Mutating a minibinder against a Peribacillus butanolivorans nitroreductase

The starting design is a 64-residue minibinder that lays a strand, a loop and two helices against its target, a nitroreductase family protein from Peribacillus butanolivorans. All structures and binding effects here are computed, not measured.

Target: MEDQNIKKELRQIANNQESVEKSSAVIAVLGDTEMYKNVDKIYGMNVEAGFMDQATRERMVSDTMKTDPHAPKETRESIANFDAGLLSMQLMLIAKSKGYDTVTMGGFNKQQFIEKFDVPERYVPIVLIAIGKSAGPSFRTTGLPLNEVAKFI

Starting design: MVLIIYPQNMSSLDNSSPQLMAQLQFLKEVLEAIDEMENYDEEEKEMVKSIFEEMKEIHEEALQ

Co-folded model of the target and the binder:
Amino acid sequence: MEDQNIKKELRQIANNQESVEKSSAVIAVLGDTEMYKNVDKIYGMNVEAGFMDQATRERMVSDTMKTDPHAPKETRESIANFDAGLLSMQLMLIAKSKGYDTVTMGGFNKQQFIEKFDVPERYVPIVLIAIGKSAGPSFRTTGLPLNEVAKFI
Amino acid sequence: MVLIIYPQNMSSLDNSSPQLMAQLQFLKEVLEAIDEMENYDEEEKEMVKSIFEEMKEIHEEALQ
């Protein structure tokens, strides 16, 4: 019941797209614009795994912290967007391979999302992914012609 | 089921091993969060969990 209320609010944020409310699950993928805050933890896990020594960890953390916090926010958001896209594609392909359908939606009200879910400024909403079992026959969908989505150089 | 995630793919990291380790840690944390959800349909939980479990397995193989 509470889960269905959250889905209703997400549908409103997503311009009343029914797939948000009628899906089995909705994954909201947000970008981390301050990923440099995690590098010491990540490199530390590499040291514990034997992939990196402690001196290298300390140097790489120091180098990251000299530059990454000072990058323009739009640069950090662009990288976070790219990383969210990489995850989203993996998720969609794996979901399809397991017999589920996905709908990816980037056209939602991100400011309303931030306010509703009290999203810290560090994170930026990127996409919503609705996941569910196919309910009927699969249809081949149409898309733009290849020459409108690709250019061979 | 509604799940909010913050991918840690770390495309800006300077080595494939730290990138894969960051992705593995992120996937482990997502799986733990799914296990701790209390207001979910069990079939929905298993659907989402199986997707992230396979994603984690692929990354584990890449680290070997």
């Amino acid at each position: 019941m509470e889960d269905q209320n959250i889905k209703k609010e997400l549908r409103q944020i997503a311009n009343n797209q029914e797939s948000v409310e009628k899906s089995s699950a909705v994954i909201a993928v947000l970008g981390d614009t301050e990923m440099y805050k995690n590098v010491d933890k990540i490199y530390g896990m590499n040291v514990e795994a034997g992939f990196m020594d402690q001196a290298t960890r300390e140097r790489m953390v120091s180098d990251t912290m000299k530059t990454d916090p000072h990058a323009p926010k739009e640069t950090r958001e662009s990288i976070a967007n790219f990383d969210a896209g990489l995850l989203s594609m993996q998720l969609m392909l794996i979901a399809k391979s397991k017999g589920y359908d996905t709908v990816t939606m980037g056209g939602f009200n991100k400011q309303q999302f931030i306010e509703k879910f009290d999203v810290p400024e560090r994170y930026v909403p990127i996409v919503l992914i609705a996941i569910g079992k196919s309910a009927g026959p699969s249809f081949r969908t149409t898309g733009l012609p290849l020459n409108e989505v690709a250019k061979f150089i | 089921m509604v799940l909010i995630i913050y991918p840690q793919n770390m495309s800006s990291l300077d080595n494939s091993s730290p990138q894969l380790m960051a992705q593995l840690q992120f996937l482990k944390e997502v799986l733990e969060a799914i296990d701790e959800m209390e207001n979910y349909d069990e079939e929905e939980k298993e659907m989402v969990k199986s997707i992230f479990e396979e994603m984690k397995e692929i990354h584990e193989e890449a680290l070997q």

Binder residues 1 to 7 pair, backbone to backbone, with the target strand from Ser24 to Leu30. The following loop hydrogen-bonds to target Asp83, the first helix lies along target Lys41 to Asn46, and the second covers target Leu91 and Ile94. Below, residues not marked as the target's are the binder's. Each design is made from the best so far, called the template.

Q: Are I4V and H59N likely to hurt the interaction?

A: No, it probably stays about the same, and the template is kept. The shorter Val4 holds on to target Leu30 but no longer reaches target Phe113 and Phe117. Position 59 only grazes target Gln90 either way.

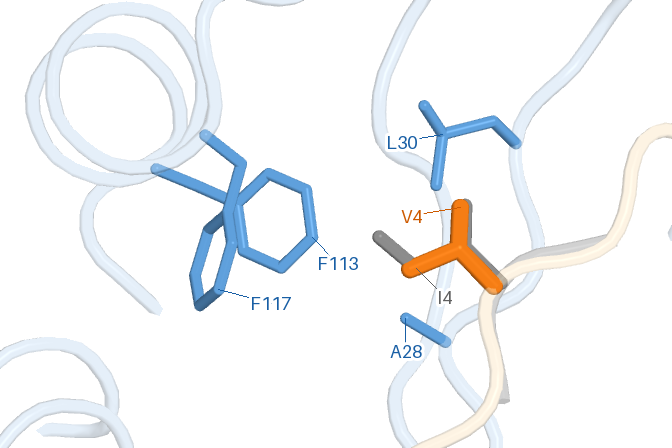
I4V, with the old side chain gray, the new one orange, and target Leu30, Phe113 and Phe117 blue. Only one of the repeated predictions is pictured each time, with dashes for its possible hydrogen bonds; a bond that most other predictions lack is treated as absent in the text.

Q: If the binder carried I4V and Y6F, would binding get stronger?

A: No, predicted binding is similar, so neither is adopted. Val4 again loses the target phenylalanines. Phe6 rests against target Leu30 and Tyr123 as Tyr6 does, suggesting the hydroxyl is dispensable.

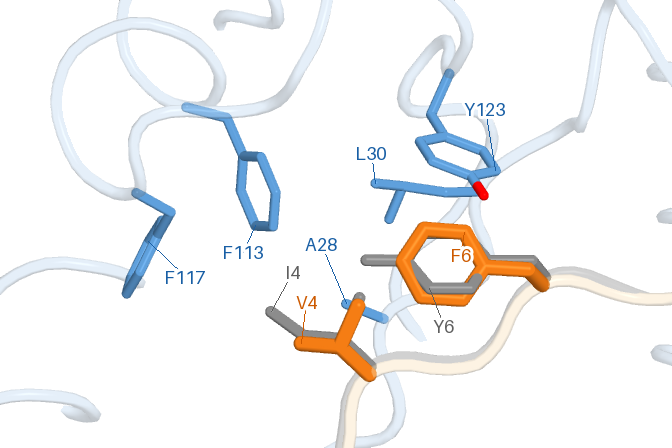
I4V and Y6F beside target Leu30, Phe113, Phe117 and Tyr123.

Q: What happens with I5T, N9V, M21F and F52N?

A: Predicted binding gets far weaker, and the template stands. The design cannot be placed reliably, so its contacts are unknown. Ile5 covers target Ile27 and Val29, and Phe52 meets target Leu91; polar replacements plausibly suit these greasy surfaces poorly.

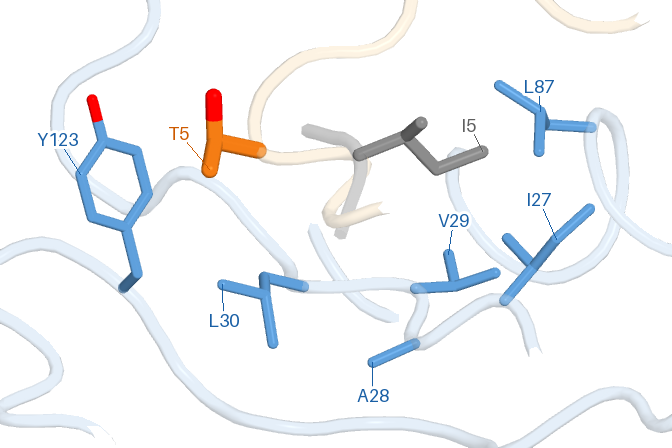
I5T beside target Ile27, Val29 and Leu87.

Q: Would P7L, N9P, N15D and P18S hurt the interaction?

A: No, they should help greatly, and this becomes the template. Leu7 keeps proline's contacts with target Val29 and Leu87, adds target Asp83 and Ala84, and forms backbone hydrogen bonds with target Leu30 and Asp32. Unlike proline, leucine has a backbone NH, which probably helps extend the strand pairing.

Pro9 gives up a hydrogen bond to the target Asp83 backbone but nestles among target Asp32, Met35, Ile79, Ala80 and Asp83. Ser18 trades contact with target Tyr43 for a hydrogen bond to target Asn46, which Ser17 loses. Asp15 hardly reaches the target. No single mutation can take the credit.

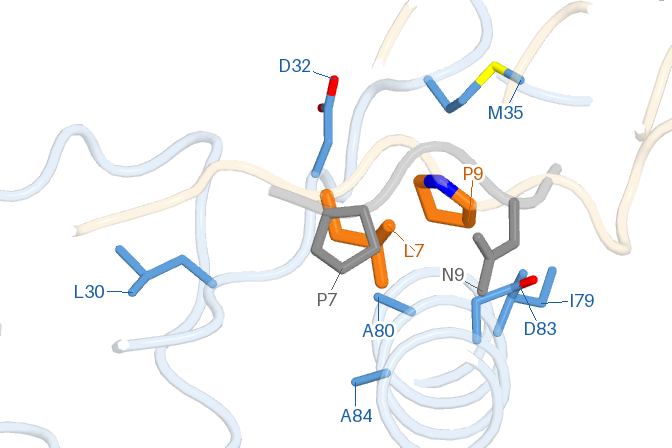
P7L and N9P among target Leu30, Asp32, Met35, Ile79 and Asp83.

Q: Would I5V and L13Y strengthen binding?

A: Yes, it is predicted to strengthen, and both are carried forward. Val5 preserves the strand pairing and the contacts with target Ile27 and Val29. Tyr13 stays against target Ile42 and Tyr43 while exchanging target Met35 for Val39. Its broad ring may fit that helix better, though neither mutation is tried alone.

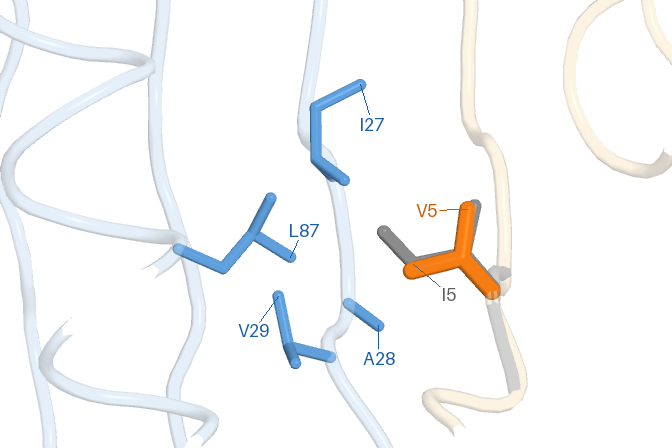
I5V beside target Ile27, Val29 and Leu87.

Q: What happens if we go with V5N, E29R, F52Q and I58V?

A: Expected binding falls sharply, with no dependable placement, and the template stays. Positions 5 and 52 again turn polar where they faced hydrophobic residues. Arg29 also puts a positive charge where Glu29 paired with target Lys41. Any of these could contribute.

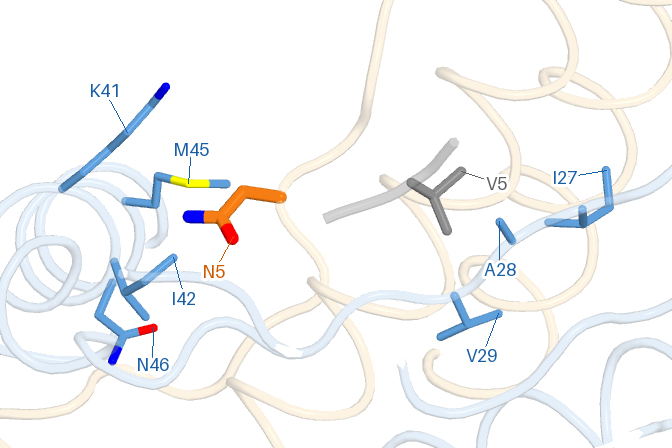
V5N, overlaid on the template's pose, with target Ile27, Ala28 and Val29.

Q: Are M1R, M21H and D41Y likely to do harm?

A: Yes, predicted binding suffers badly, so they are dropped. Arg1 gains a salt bridge to target Asp3 but loses backbone pairing with target Ser24. His21 abandons methionine's contacts with target Ile42, Met45 and Phe51, a patch that probably prefers a flexible, nonpolar partner. Tyr41 only brushes the target.

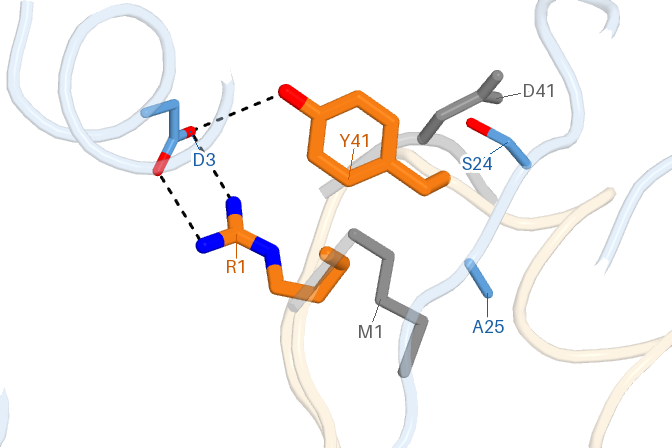
M1R and D41Y near target Asp3, Ser24 and Ala25.

Q: If the binder carried E29D and F52M, would it bind more tightly?

A: No, modelled binding is about level, and the template holds. The shorter Asp29 loses the salt bridge to target Lys41, and Met52 only skims target Ile27 and Leu91, where the ring sat snugly. Neither interaction appears essential.

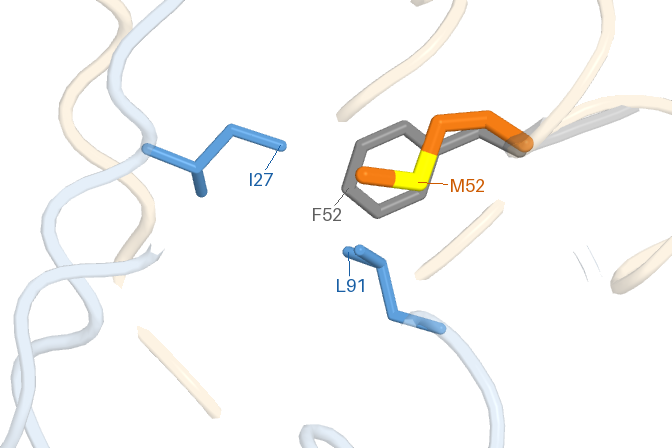
F52M beside target Ile27 and Leu91.

Q: What do S11T, Q25D and E44D do to binding?

A: It is predicted to improve, giving a new template. Thr11 keeps serine's hydrogen bonds to target Asp83 and contact with target Phe82, and now packs against that aspartate too. Asp25 adds a salt bridge to target Lys41. Asp44 still meets target Ser24 but avoids glutamate's close approach to target Asp3, probably easing charge repulsion. Each could contribute.

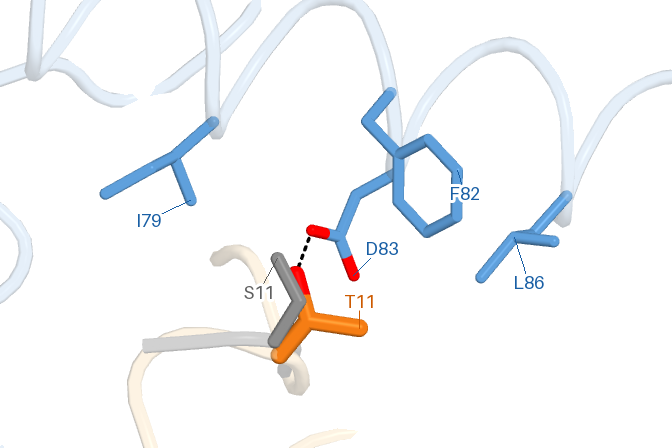
S11T beside target Phe82 and Asp83.

Q: Could M10F, S17T and M55L hurt the interaction?

A: It probably stays much the same, and the template is unchanged. Phe10 adds packing against target Asp83 and Leu86. However, Thr17 lacks the hydrogen bond to target Asn46 that Ser17 has regained, and Leu55 loses target Leu87 and Leu91. Gains and losses may cancel.

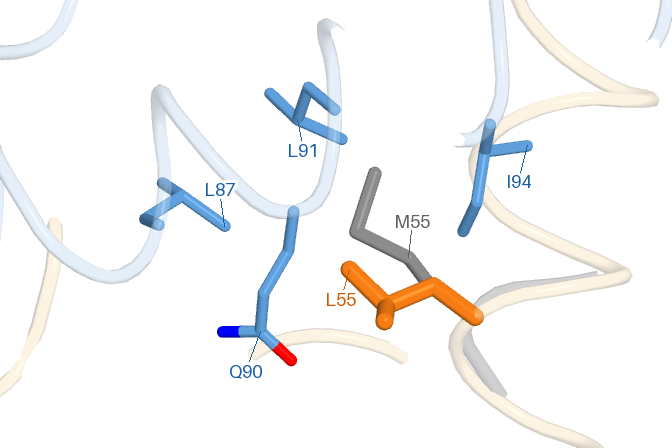
M55L beside target Leu87, Gln90, Leu91 and Ile94.

Q: With M1L, Q8K and Y13H, would binding get stronger?

A: No, it should weaken greatly, so none is kept. Leu1 reproduces methionine's contacts, which points suspicion elsewhere. Lys8 loses glutamine's hydrogen bond to target Asn38, and the smaller, more polar His13 lets go of target Val39, Ile42 and Tyr43. Pro9 also sheds contacts, suggesting a loosened loop.

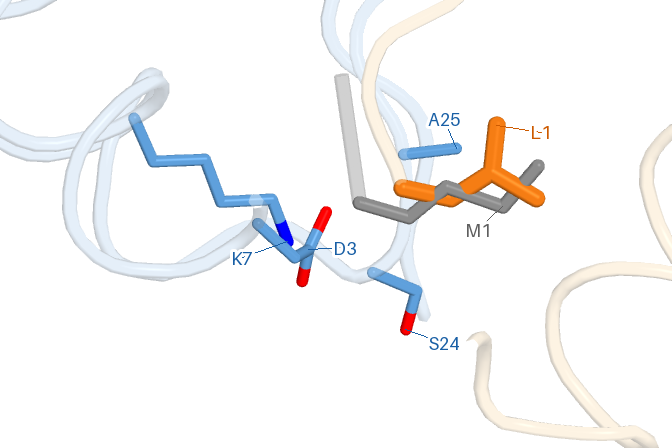
M1L near target Asp3, Ser24 and Ala25.

Q: What happens with M1D, V2L, M47E and L63Y?

A: Computed binding is far weaker, no trustworthy pose emerges, and the template remains. Asp1 may be repelled by target Asp3, while Glu47 brings charge where methionine lay against target Tyr100 and Ile131. Both explanations are tentative.

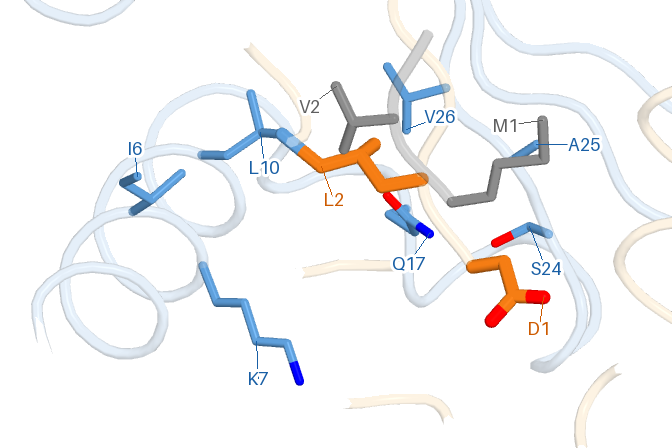
M1D and V2L with target Ile6, Leu10, Ser24 and Val26.

Q: Are L7N, D44A and I51P likely to hurt binding?

A: Yes, it is expected to weaken, and they are discarded. Asn7 retains the backbone pairing but loses leucine's nonpolar contacts with target Val29 and Ala84. Pro51 still meets target Ile94 and Ala95 but leaves target Ile131, and proline may strain the helix. Ala44 stays against target Ser24.

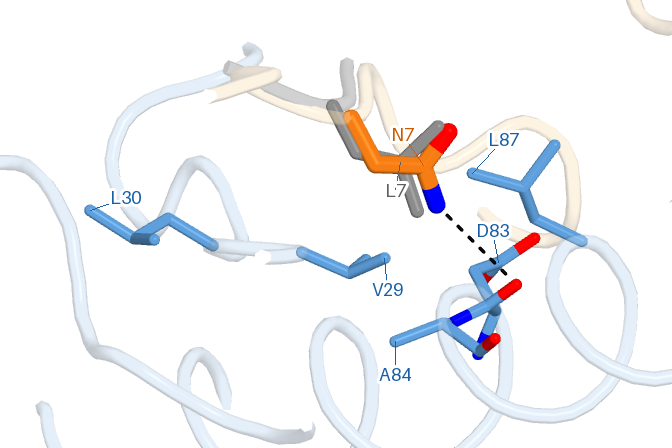
L7N among target Val29, Asp83, Ala84 and Leu87.

Q: Would just M10F and S17T make binding stronger?

A: No, the prediction hardly moves, and the template stays. Phe10 again reaches target Leu86, while Thr17 forfeits the hydrogen bond to target Asn46 and Pro9 slips off target Ile79 and Asp83.

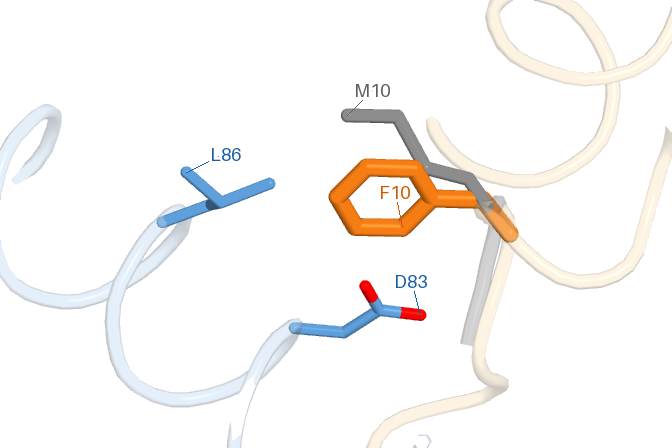
M10F beside target Asp83 and Leu86.

Q: What happens if we go with S16E and M55L?

A: Predicted binding improves, and this becomes the template. Position 16 has no lasting target contact before or after. Leu55 keeps target Gln90 and Ile94 but releases target Leu87 and Leu91, the latter picked up by Ile51. The contacts do not explain the gain, and M55L makes no evident difference alongside M10F and S17T.

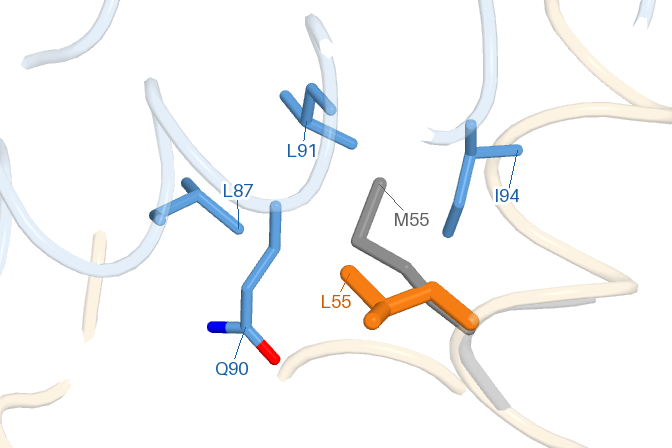
M55L with target Leu87, Gln90, Leu91 and Ile94.

Q: Would L7M and A22P hurt the interaction?

A: Yes, the predicted loss is large, and neither is adopted. Met7 loses target Val29 and Ala84, along with the backbone bond to target Asp32, so leucine's branched shape may matter. Pro22 scarcely reaches target Ile42, where alanine rested, and may distort the first helix.

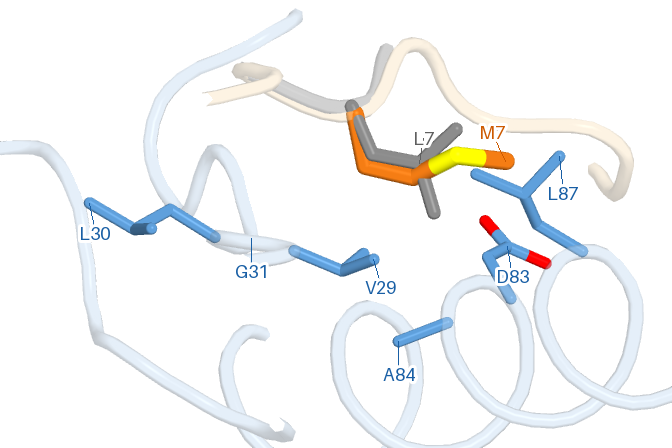
L7M among target Val29, Asp83, Ala84 and Leu87.

Q: If the binder carried P9F and M10Y, would binding get stronger?

A: No, it is modelled as weaker, so the template stands. Phe9 adds target Thr33 and Arg76 but leaves target Asp83, while Tyr10 settles against target Asp83 and Leu86. These contacts do not explain the decline; losing proline's rigidity might.

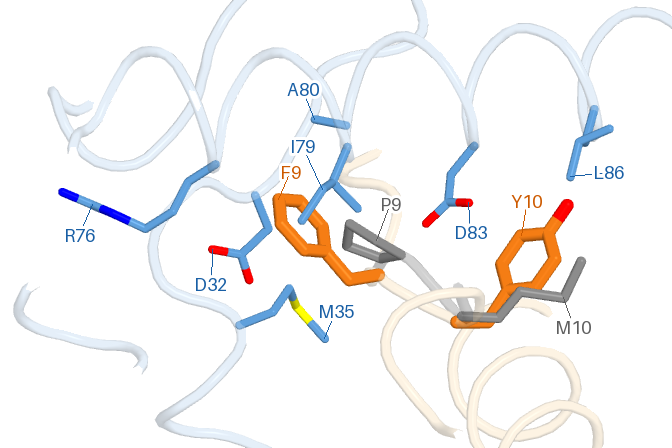
P9F and M10Y among target Met35, Arg76, Asp83 and Leu86.

The best design carries I5V, P7L, N9P, S11T, L13Y, N15D, S16E, P18S, Q25D, E44D and M55L. It is predicted to bind far better than the start, with a confidently modelled interface.

Final design: MVLIVYLQPMTSYDDESSQLMAQLDFLKEVLEAIDEMENYDEEDKEMVKSIFEELKEIHEEALQ

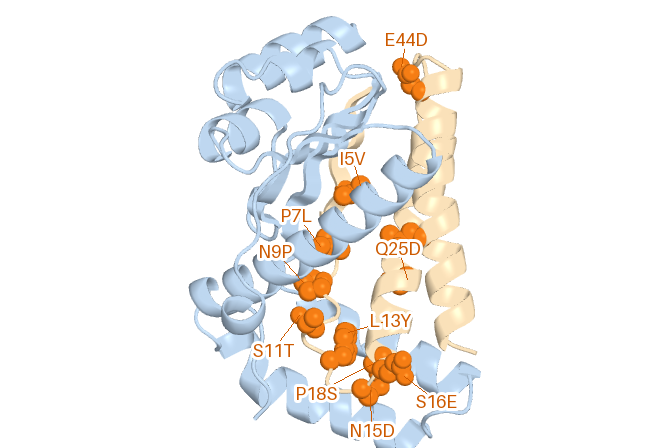
The final complex, with the target pale blue, the binder pale orange and side chains changed from the start as orange spheres.

For this target, the predictions favor a hydrophobic binder strand paired along target Ser24 to Asp32, with valine or isoleucine at position 5 and leucine at 7. In the loop, they favor Pro9, Thr11 hydrogen-bonded to target Asp83, and Tyr13 against target Ile42 and Tyr43. The preferred helices offer Ser18 to target Asn46, Asp25 to target Lys41, a short side chain at 44, and nonpolar ones at 21, 47, 51, 52 and 55. Positions 4 and 6 appear to tolerate conservative changes.

The predictions disfavor designs with polar or charged residues at the hydrophobic positions, new prolines at helix positions 22 or 51, or aromatic rings at both 9 and 10. Because the mutations come in groups, each single-position preference remains an inference.